User: The target is a PqqD family protein from a Gammaproteobacteria bacterium: MYPKQRDGITIQAVGDEMVVLDQDNDQIHQLNATASLILSHCDGEQSELMIADELVRQFDIDQGAAISDVQNAIVQLRELALVH

The starting nanobody, numbered sequentially along its chain, is: EVQLVESGGGLVQPGGSLRLSCAASGRSISTLDMGWFRQAPGQEREFVALINPSGSSTDYSDSAKGRFTISRDNAKNTVYLQMNSLKPEDTGVYFCAARIPILVEFQYWGQGTQVTVSS

Structure prediction before any mutation:
């Protein structure tokens, strides 16, 4: 239900971006700043709306745009198998 | 799983124009960032232009600004690069590339099309 990082990844912050090592699949991903913030809140205990509120606060953007950005990012993070 | 095929390269005089096309197959590009890169002999591949999935946002290298225009037609699964006011330094192989928008690196690349600007 709520997005949660998969247990088999290691995350390292590089500035406002994250480098994600997926050792199970031998993949390395560098996420942009927005996706990095979203991934950092994917702990299985925060809804997409709660994560969107954090985007609004951190990036000073419209709430509707933040909700759309989070929804799109979660779909893409699941496509990469970084989030449940 | 997405294949990209560039076309439209050729020989052109300085000051001339070319329009490159990038036909995608295997997957819709409607959710992907699309870009153009180029490589001159003996040089590293360099960024030229970027367009987001909807086409609402574009970005250009300093050398491309004002002369090149990236566009996309998601219904045709195709990306274009209109190149005007071409200069000899624009000579190189032009590559179409695609990425999932949350990623920094481009994941899918075409084989390239040669552009030669020479009198």
């Amino acid at each position: 239900m709520y997005p949660k990082q998969r247990d088999g990844i290691t995350i390292q912050a590089v500035g406002d971006e994250m480098v994600v090592l997926d050792q199970d699949n031998d993949q390395i991903h560098q996420l942009n700043a927005t996706a990095s913030l979203i991934l950092s809140h994917c702990d299985g205990e925060q809804s997409e709306l709660m994560i969107a509120d954090e985007l609004v606060r951190q990036f000073d953007i419209d709430q509707g745009a933040a909700i759309s950005d989070v929804q799109n990012a979660i779909v893409q993070l699941r496509e990469l198998a970084l989030v449940h | 799983e997405v294949q990209l095929v560039e076309s439209g390269g050729g020989l052109v005089q300085p000051g001339g124009s070319l329009r490159l096309s990038c036909a995608a197959s295997g997957r819709s590009i409607s959710t992907l960032d699309m870009g153009w890169f180029r490589q001159a002999p003996g040089q590293e591949r360099e960024f030229v232009a970027l367009i987001n999935p909807s086409g609402s946002s574009t970005d250009y290298s300093d050398s491309a600004k004002g002369r090149f225009t990236i566009s996309r037609d998601n219904a045709k699964n195709t990306v274009y690069l209109q190149m005007n006011s071409l200069k000899p330094e624009d000579t190189g192989v032009y590559f179409c590339a695609a990425r999932i928008p949350i990623l920094v690196e481009f994941q899918y690349w075409g084989q390239g099309t040669q552009v030669t600007v020479s009198s």

Nothing here is measured experimentally; structures and binding effects are computational predictions.

Binder Pro101, in CDR3, touches the target's Gln76 and hydrogen-bonds to Asn32 through its backbone. Tighter or looser binding after Pro101→Tyr?

Model: Much looser, by prediction. No reliable binding arrangement emerges. Proline restricts the backbone and may hold this loop in shape. The starting design stays.

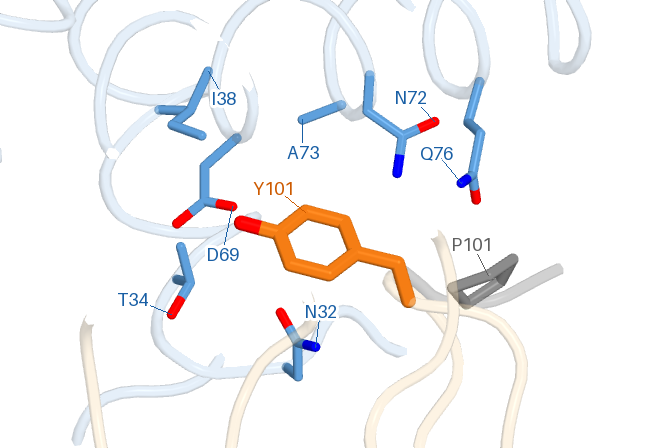
Pro101→Tyr near target Asn32 and Gln76, with the old side chain gray, the new one orange and target residues blue. Each close-up shows one of several predicted models, with close polar atoms joined by dashes; the text follows the consensus of the predictions, so the two can differ.

User: Binder Ile100 rests against target Gln76 and Leu80. Ile102 nestles among target Leu31, Ala35, Ala73, Gln76, Leu77 and Leu80, with backbone hydrogen bonds to Asn32 and Gln76. Is Ile100→Ser with Ile102→Pro worth it?

Model: Probably not; binding is predicted to fall sharply, and the pose becomes uncertain. Serine gives up nonpolar surface and proline lacks a backbone NH, so either could be responsible.

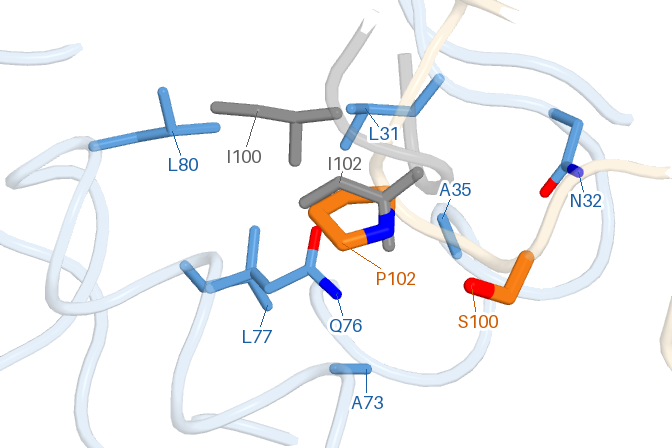
Ile100→Ser and Ile102→Pro with target Asn32, Gln76 and Leu80.

User: Binder Val104 lies against target Gln30 and pairs with its backbone. What does Val104→Phe, together with Ile102→Gln in that pocket, do to affinity?

Model: It lowers predicted affinity greatly, leaving no dependable model of the complex. A polar amide may suit the largely nonpolar pocket poorly, or phenylalanine may crowd the target's strand.

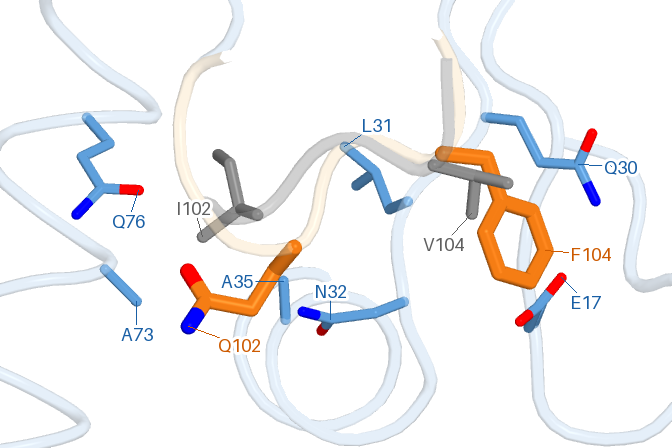
Ile102→Gln and Val104→Phe overlaid on the earlier pose, near target Gln30, Ala35 and Ala73.

User: How is the favourability of binding affected by Ile100→Tyr alone, where isoleucine meets the target's helix at Gln76 and Leu80?

Model: It goes up in the prediction. Tyrosine keeps both contacts and also lies against target Glu79 and hydrogen-bonds to it, although binder Ile102 loses target Leu31. A broad ring with a polar tip seems to suit this partly nonpolar, partly charged surface. This becomes the best design so far.

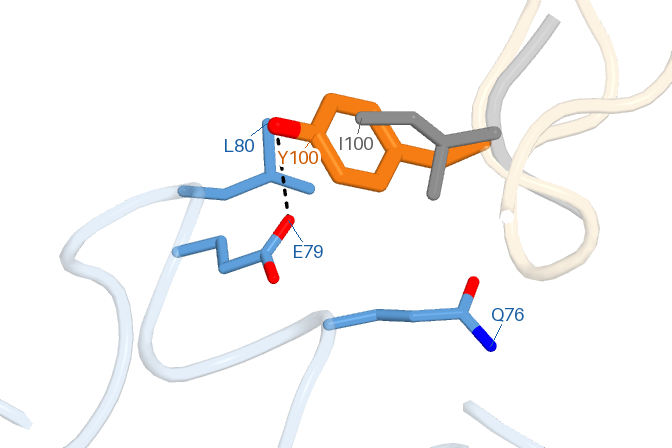
Ile100→Tyr beside target Gln76, Glu79 and Leu80.

User: Does Tyr100→Arg, replacing that ring against target Gln76, Glu79 and Leu80, improve binding?

Model: No, it makes predicted binding worse. Arginine forms a salt bridge with Glu79 and touches Leu80, but loses Gln76. The charge pair apparently cannot make up for the ring's coverage.

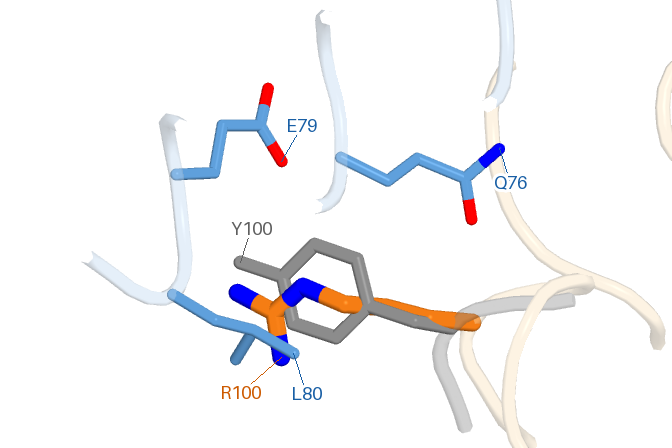
Tyr100→Arg beside target Gln76, Glu79 and Leu80.

User: Is Tyr100→Gly, at the same three helix contacts, predicted to strengthen or weaken binding?

Model: To weaken it greatly, with no trustworthy placement of the binder. Glycine offers the helix no side chain and probably loosens the loop too.

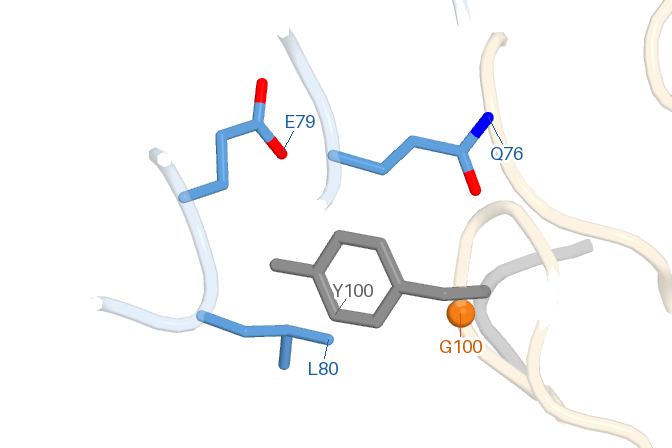
Tyr100→Gly overlaid on the earlier pose, beside target Gln76, Glu79 and Leu80.

User: Binder Glu105 only grazes target Gln30. Tighter or looser after Glu105→Gly, with Tyr100→Ile on the helix?

Model: Far looser, as modelled. Ile100 just brushes target Gln76, Gly105 makes no lasting contact, and binder Leu103 loses target Leu80. Undoing the tyrosine gain likely explains part of this, and glycine's flexibility may add to it.

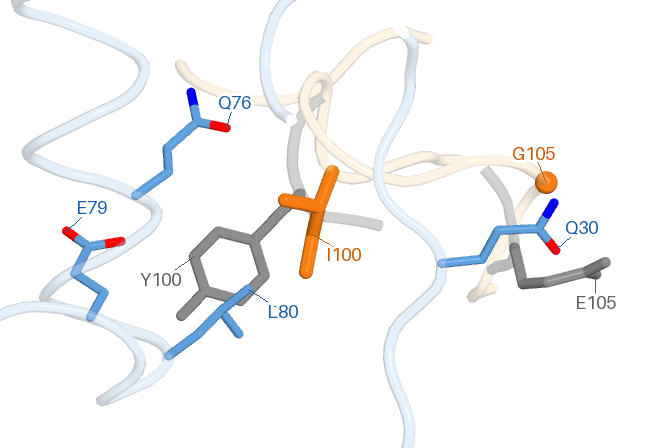
Tyr100→Ile and Glu105→Gly with target Gln30, Gln76, Glu79 and Leu80.

User: I'm thinking about Tyr100→Ser with Ile102→Val, changing both the ring on the helix and the side chain among target Ala35, Ala73, Gln76 and Leu77. Worth it?

Model: Probably not; a large drop in binding is predicted. Ser100 only hydrogen-bonds to target Gln76. Val102 keeps the backbone pairing with Asn32 but loses Leu77 and the hydrogen bond to Gln76. Both smaller residues probably bury too little surface, though their shares cannot be separated.

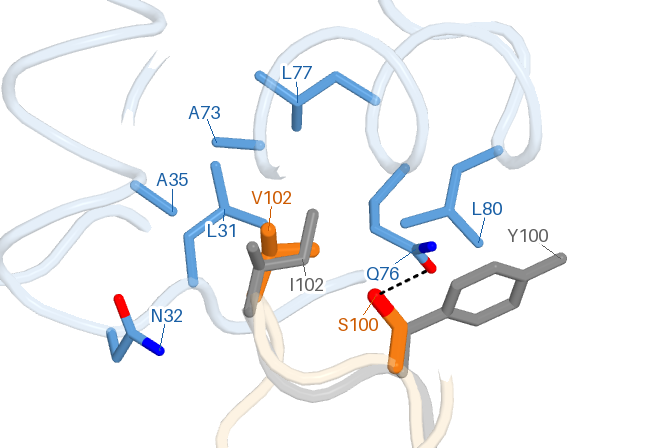
Tyr100→Ser and Ile102→Val with target Asn32, Gln76, Leu77 and Leu80.

User: Binder Leu103 sits against target His29 and Leu80. What does Leu103→Ile, plus Tyr100→Asp on the helix, do to affinity?

Model: Predicted affinity falls steeply, and the binding geometry is unresolved. Aspartate could be repelled by target Glu79, while isoleucine's branching next to the backbone may fit less well.

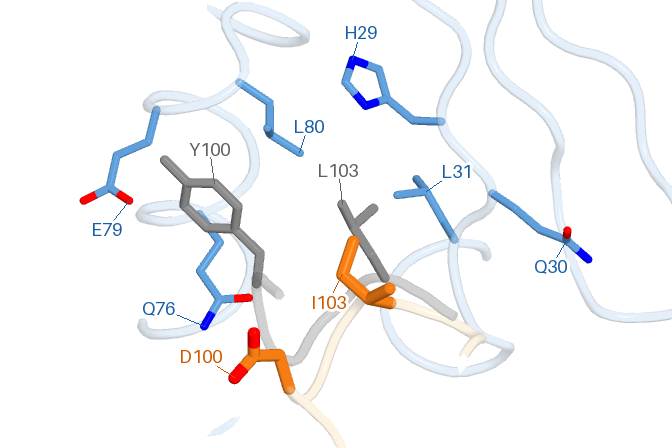
Tyr100→Asp and Leu103→Ile with target His29, Glu79 and Leu80.

User: How is the favourability of binding affected by Leu103→Met alone, between target His29 and Leu80?

Model: It is predicted to go down. Methionine keeps both contacts, and it and binder Ile102 now reach target Leu31. The added contacts don't explain the loss; ordering a more flexible side chain may be costly.

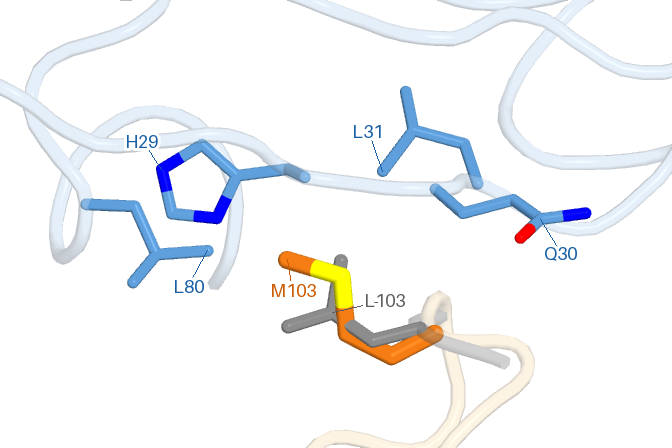
Leu103→Met among target His29, Leu31 and Leu80.

User: Does Pro101→Phe improve binding, at the proline touching target Asn32 and Gln76?

Model: No, modelled binding is worse. The ring reaches target Asp69, Asn72 and Ala73, and the backbone hydrogen-bonds to Asn32 and Gln76. Binder Thr31 also gains a hydrogen bond with Gln76. As with tyrosine here, losing proline's rigidity may be the cost.

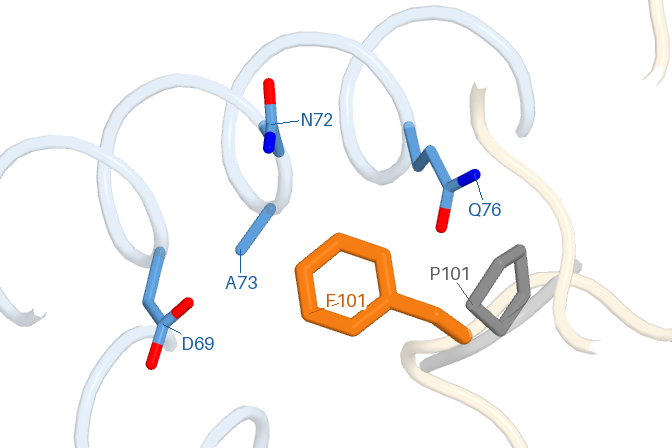
Pro101→Phe near target Asp69, Asn72, Ala73 and Gln76.

User: Binder Arg27, in CDR1, forms a salt bridge with target Glu79, which Tyr100 also hydrogen-bonds to. Is Arg27→Ile with Tyr100→Phe predicted to strengthen or weaken binding?

Model: To weaken it. Ile27 has no stable contact, while Phe100 still covers target Gln76, Glu79 and Leu80 but cannot form the hydrogen bond. Glu79 loses both polar partners, and either loss could matter.

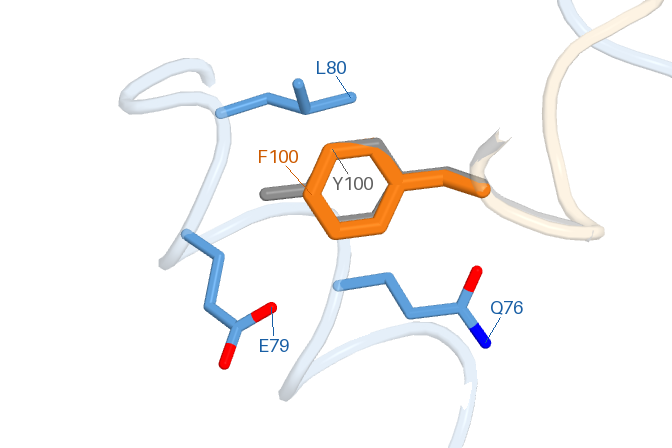
Tyr100→Phe beside target Gln76, Glu79 and Leu80.

User: Tighter or looser after changing only the salt-bridging arginine, with Arg27→Leu?

Model: Looser, by prediction. Leucine does not engage the target, and binder Val104 loses its contact with target Asn32. Since Tyr100 is retained, this suggests the salt bridge contributes in its own right.

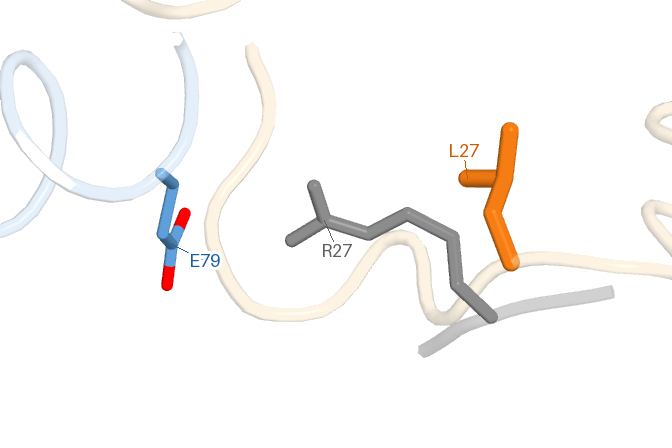
Arg27→Leu near target Glu79.

User: Binder Val104 pairs with target Gln30's backbone and touches Gln30 and Asn32, while Glu105 hardly meets Gln30. Is Val104→Thr with Glu105→Asn worth it?

Model: Probably, yes. A gain in binding is predicted. Thr104 keeps the pairing and the Asn32 contact, and adds a hydrogen bond to Gln30's backbone. Asn105 lies against Gln30 and hydrogen-bonds to the backbone of target Ile28 and Gln30. Binder Gln107 gains a hydrogen bond to target His29, while Pro101 eases away from Gln76.

Short polar side chains seem to satisfy the strand's exposed backbone, though neither edit can be credited alone. Both carry forward in the best design so far.

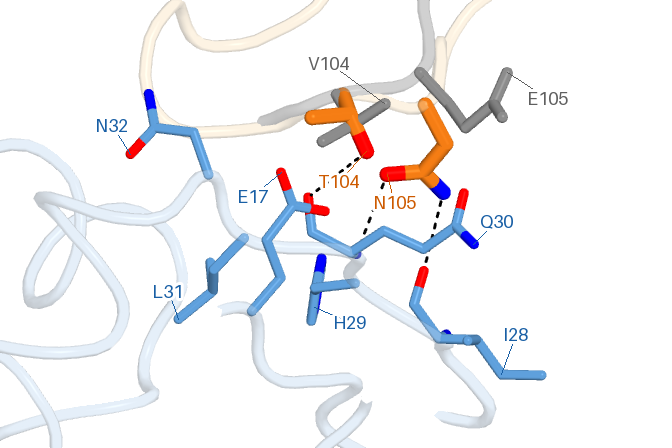
Val104→Thr and Glu105→Asn along target Ile28, Gln30 and Asn32.

User: What does Ile102→Gly do to affinity, where isoleucine sits among target Ala35, Ala73, Gln76 and Leu77?

Model: It lowers predicted affinity drastically, and no convincing complex emerges. This single edit suggests that isoleucine anchors the loop, since glycine would leave the pocket empty and the backbone freer.

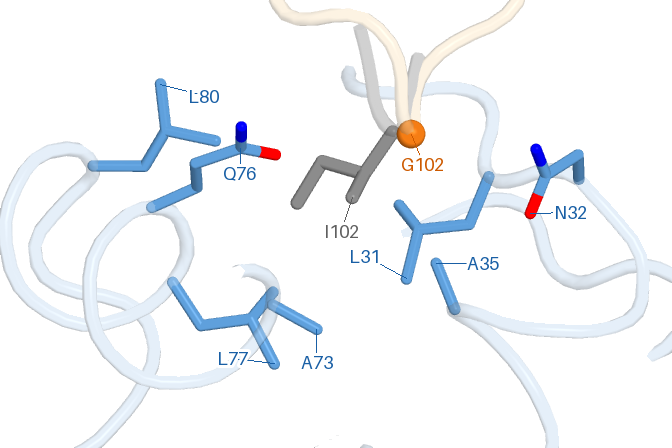
Ile102→Gly among target Ala35, Ala73, Gln76 and Leu77.

User: Binder Tyr100 and Leu103 both touch target Leu80, and Leu103 also meets His29. How is the favourability of binding affected by Tyr100→Thr with Leu103→Asn?

Model: It goes far down in the prediction, with the binder's position left in doubt. Two small polar residues probably cover Leu80 poorly, though either might do most of the damage.

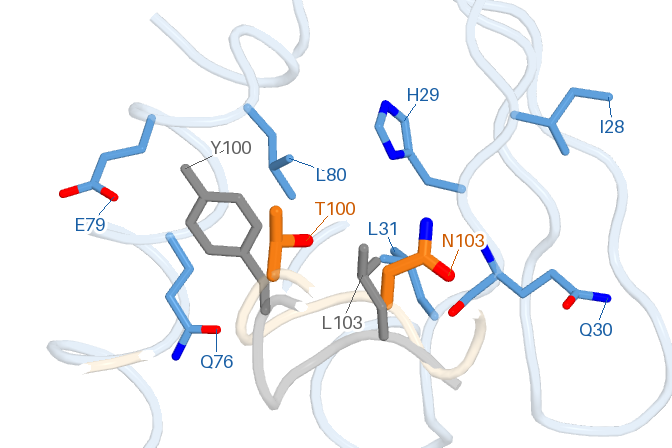
Tyr100→Thr and Leu103→Asn overlaid on the earlier pose, near target His29, Glu79 and Leu80.

User: Binder Asn105 hydrogen-bonds to the backbone of target Ile28 and Gln30. Does Asn105→His improve binding?

Model: No, it is predicted to make binding worse. Histidine leans on target His29 instead, both hydrogen bonds disappear, and binder Gln107 loses its bond to His29. Asparagine's compact amide, both donor and acceptor, likely matches the strand better.

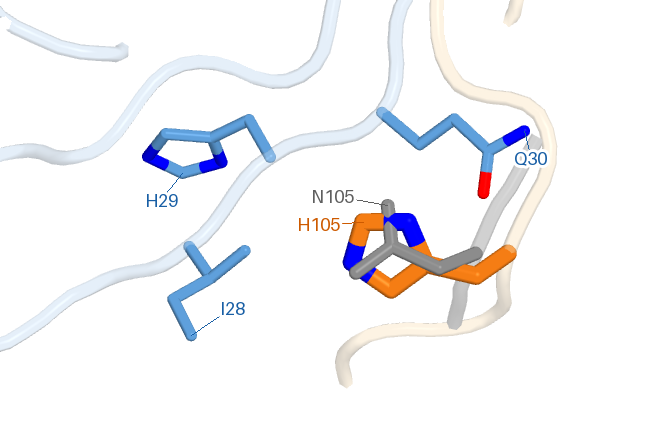
Asn105→His beside target Ile28, His29 and Gln30.

User: Binder Pro101 now only skims target Asn32 and Gln76. Is Pro101→Asp predicted to strengthen or weaken binding?

Model: To weaken it. Aspartate hydrogen-bonds to target Asn72 and Gln76, and its backbone to Asn32 and Gln76, but binder Leu103 loses target His29. With both aromatic and acidic replacements faring worse, proline's value probably lies in shaping the loop.

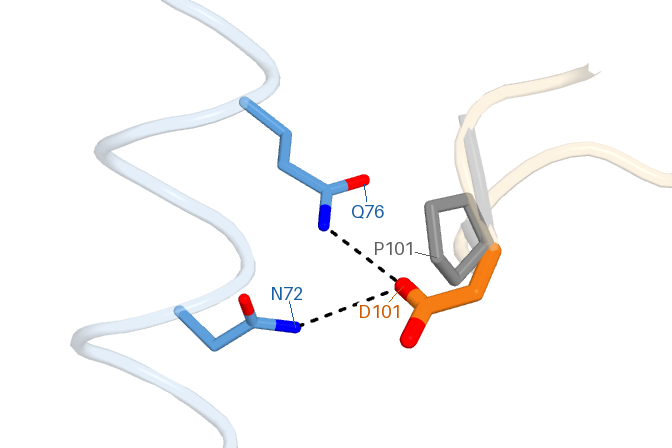
Pro101→Asp near target Asn72 and Gln76.

User: Binder Gln107, in CDR3, hydrogen-bonds to target His29. Tighter or looser after Gln107→Glu?

Model: Tighter, by prediction. Glutamate keeps that hydrogen bond, while binder Leu103 loses its His29 contact. The contacts alone don't explain the gain, but a carboxylate may be a stronger partner for histidine, especially if the histidine is protonated. This edit is kept.

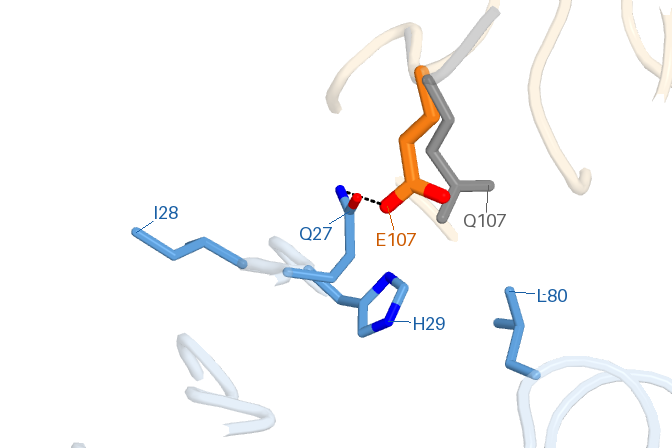
Gln107→Glu near target Gln27, Ile28 and His29.

User: Which design is best overall?

Model: The one carrying Ile100→Tyr, Val104→Thr, Glu105→Asn and Gln107→Glu. It has a confidently modelled interface and is predicted to bind far better than the start.

Its sequence is: EVQLVESGGGLVQPGGSLRLSCAASGRSISTLDMGWFRQAPGQEREFVALINPSGSSTDYSDSAKGRFTISRDNAKNTVYLQMNSLKPEDTGVYFCAARYPILTNFEYWGQGTQVTVSS

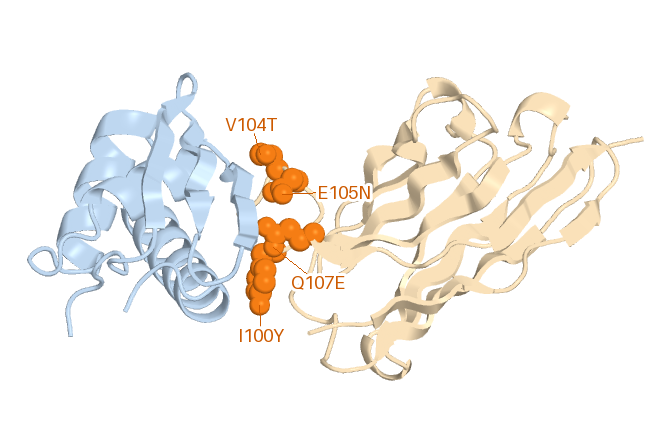
The final complex, with the target pale blue, the binder pale orange and side chains that differ from the start as orange spheres.

User: What does this target want from a binder?

Model: The predictions favor a CDR3 that grips both the target's helical surface and its neighbouring strand. On the helical side, they favor isoleucine at binder position 102 to fill the pocket of Ala35, Ala73, Gln76 and Leu77, tyrosine at 100 across Gln76, Glu79 and Leu80, and leucine at 103 against Leu80. Proline at 101 probably sets the loop's shape, and arginine at 27 in CDR1 pairs with Glu79.

Along the strand, they favor short polar residues, threonine at 104 with asparagine at 105, bonding to the backbone of target Ile28 and Gln30, and glutamate at 107 facing His29.

They disfavor shrinking positions 100 or 102, replacing Pro101, trading Arg27 for a nonpolar residue, or putting histidine at 105. Extra contacts alone are no guide, since Met103, Phe101 and Asp101 all add some yet lower predicted binding.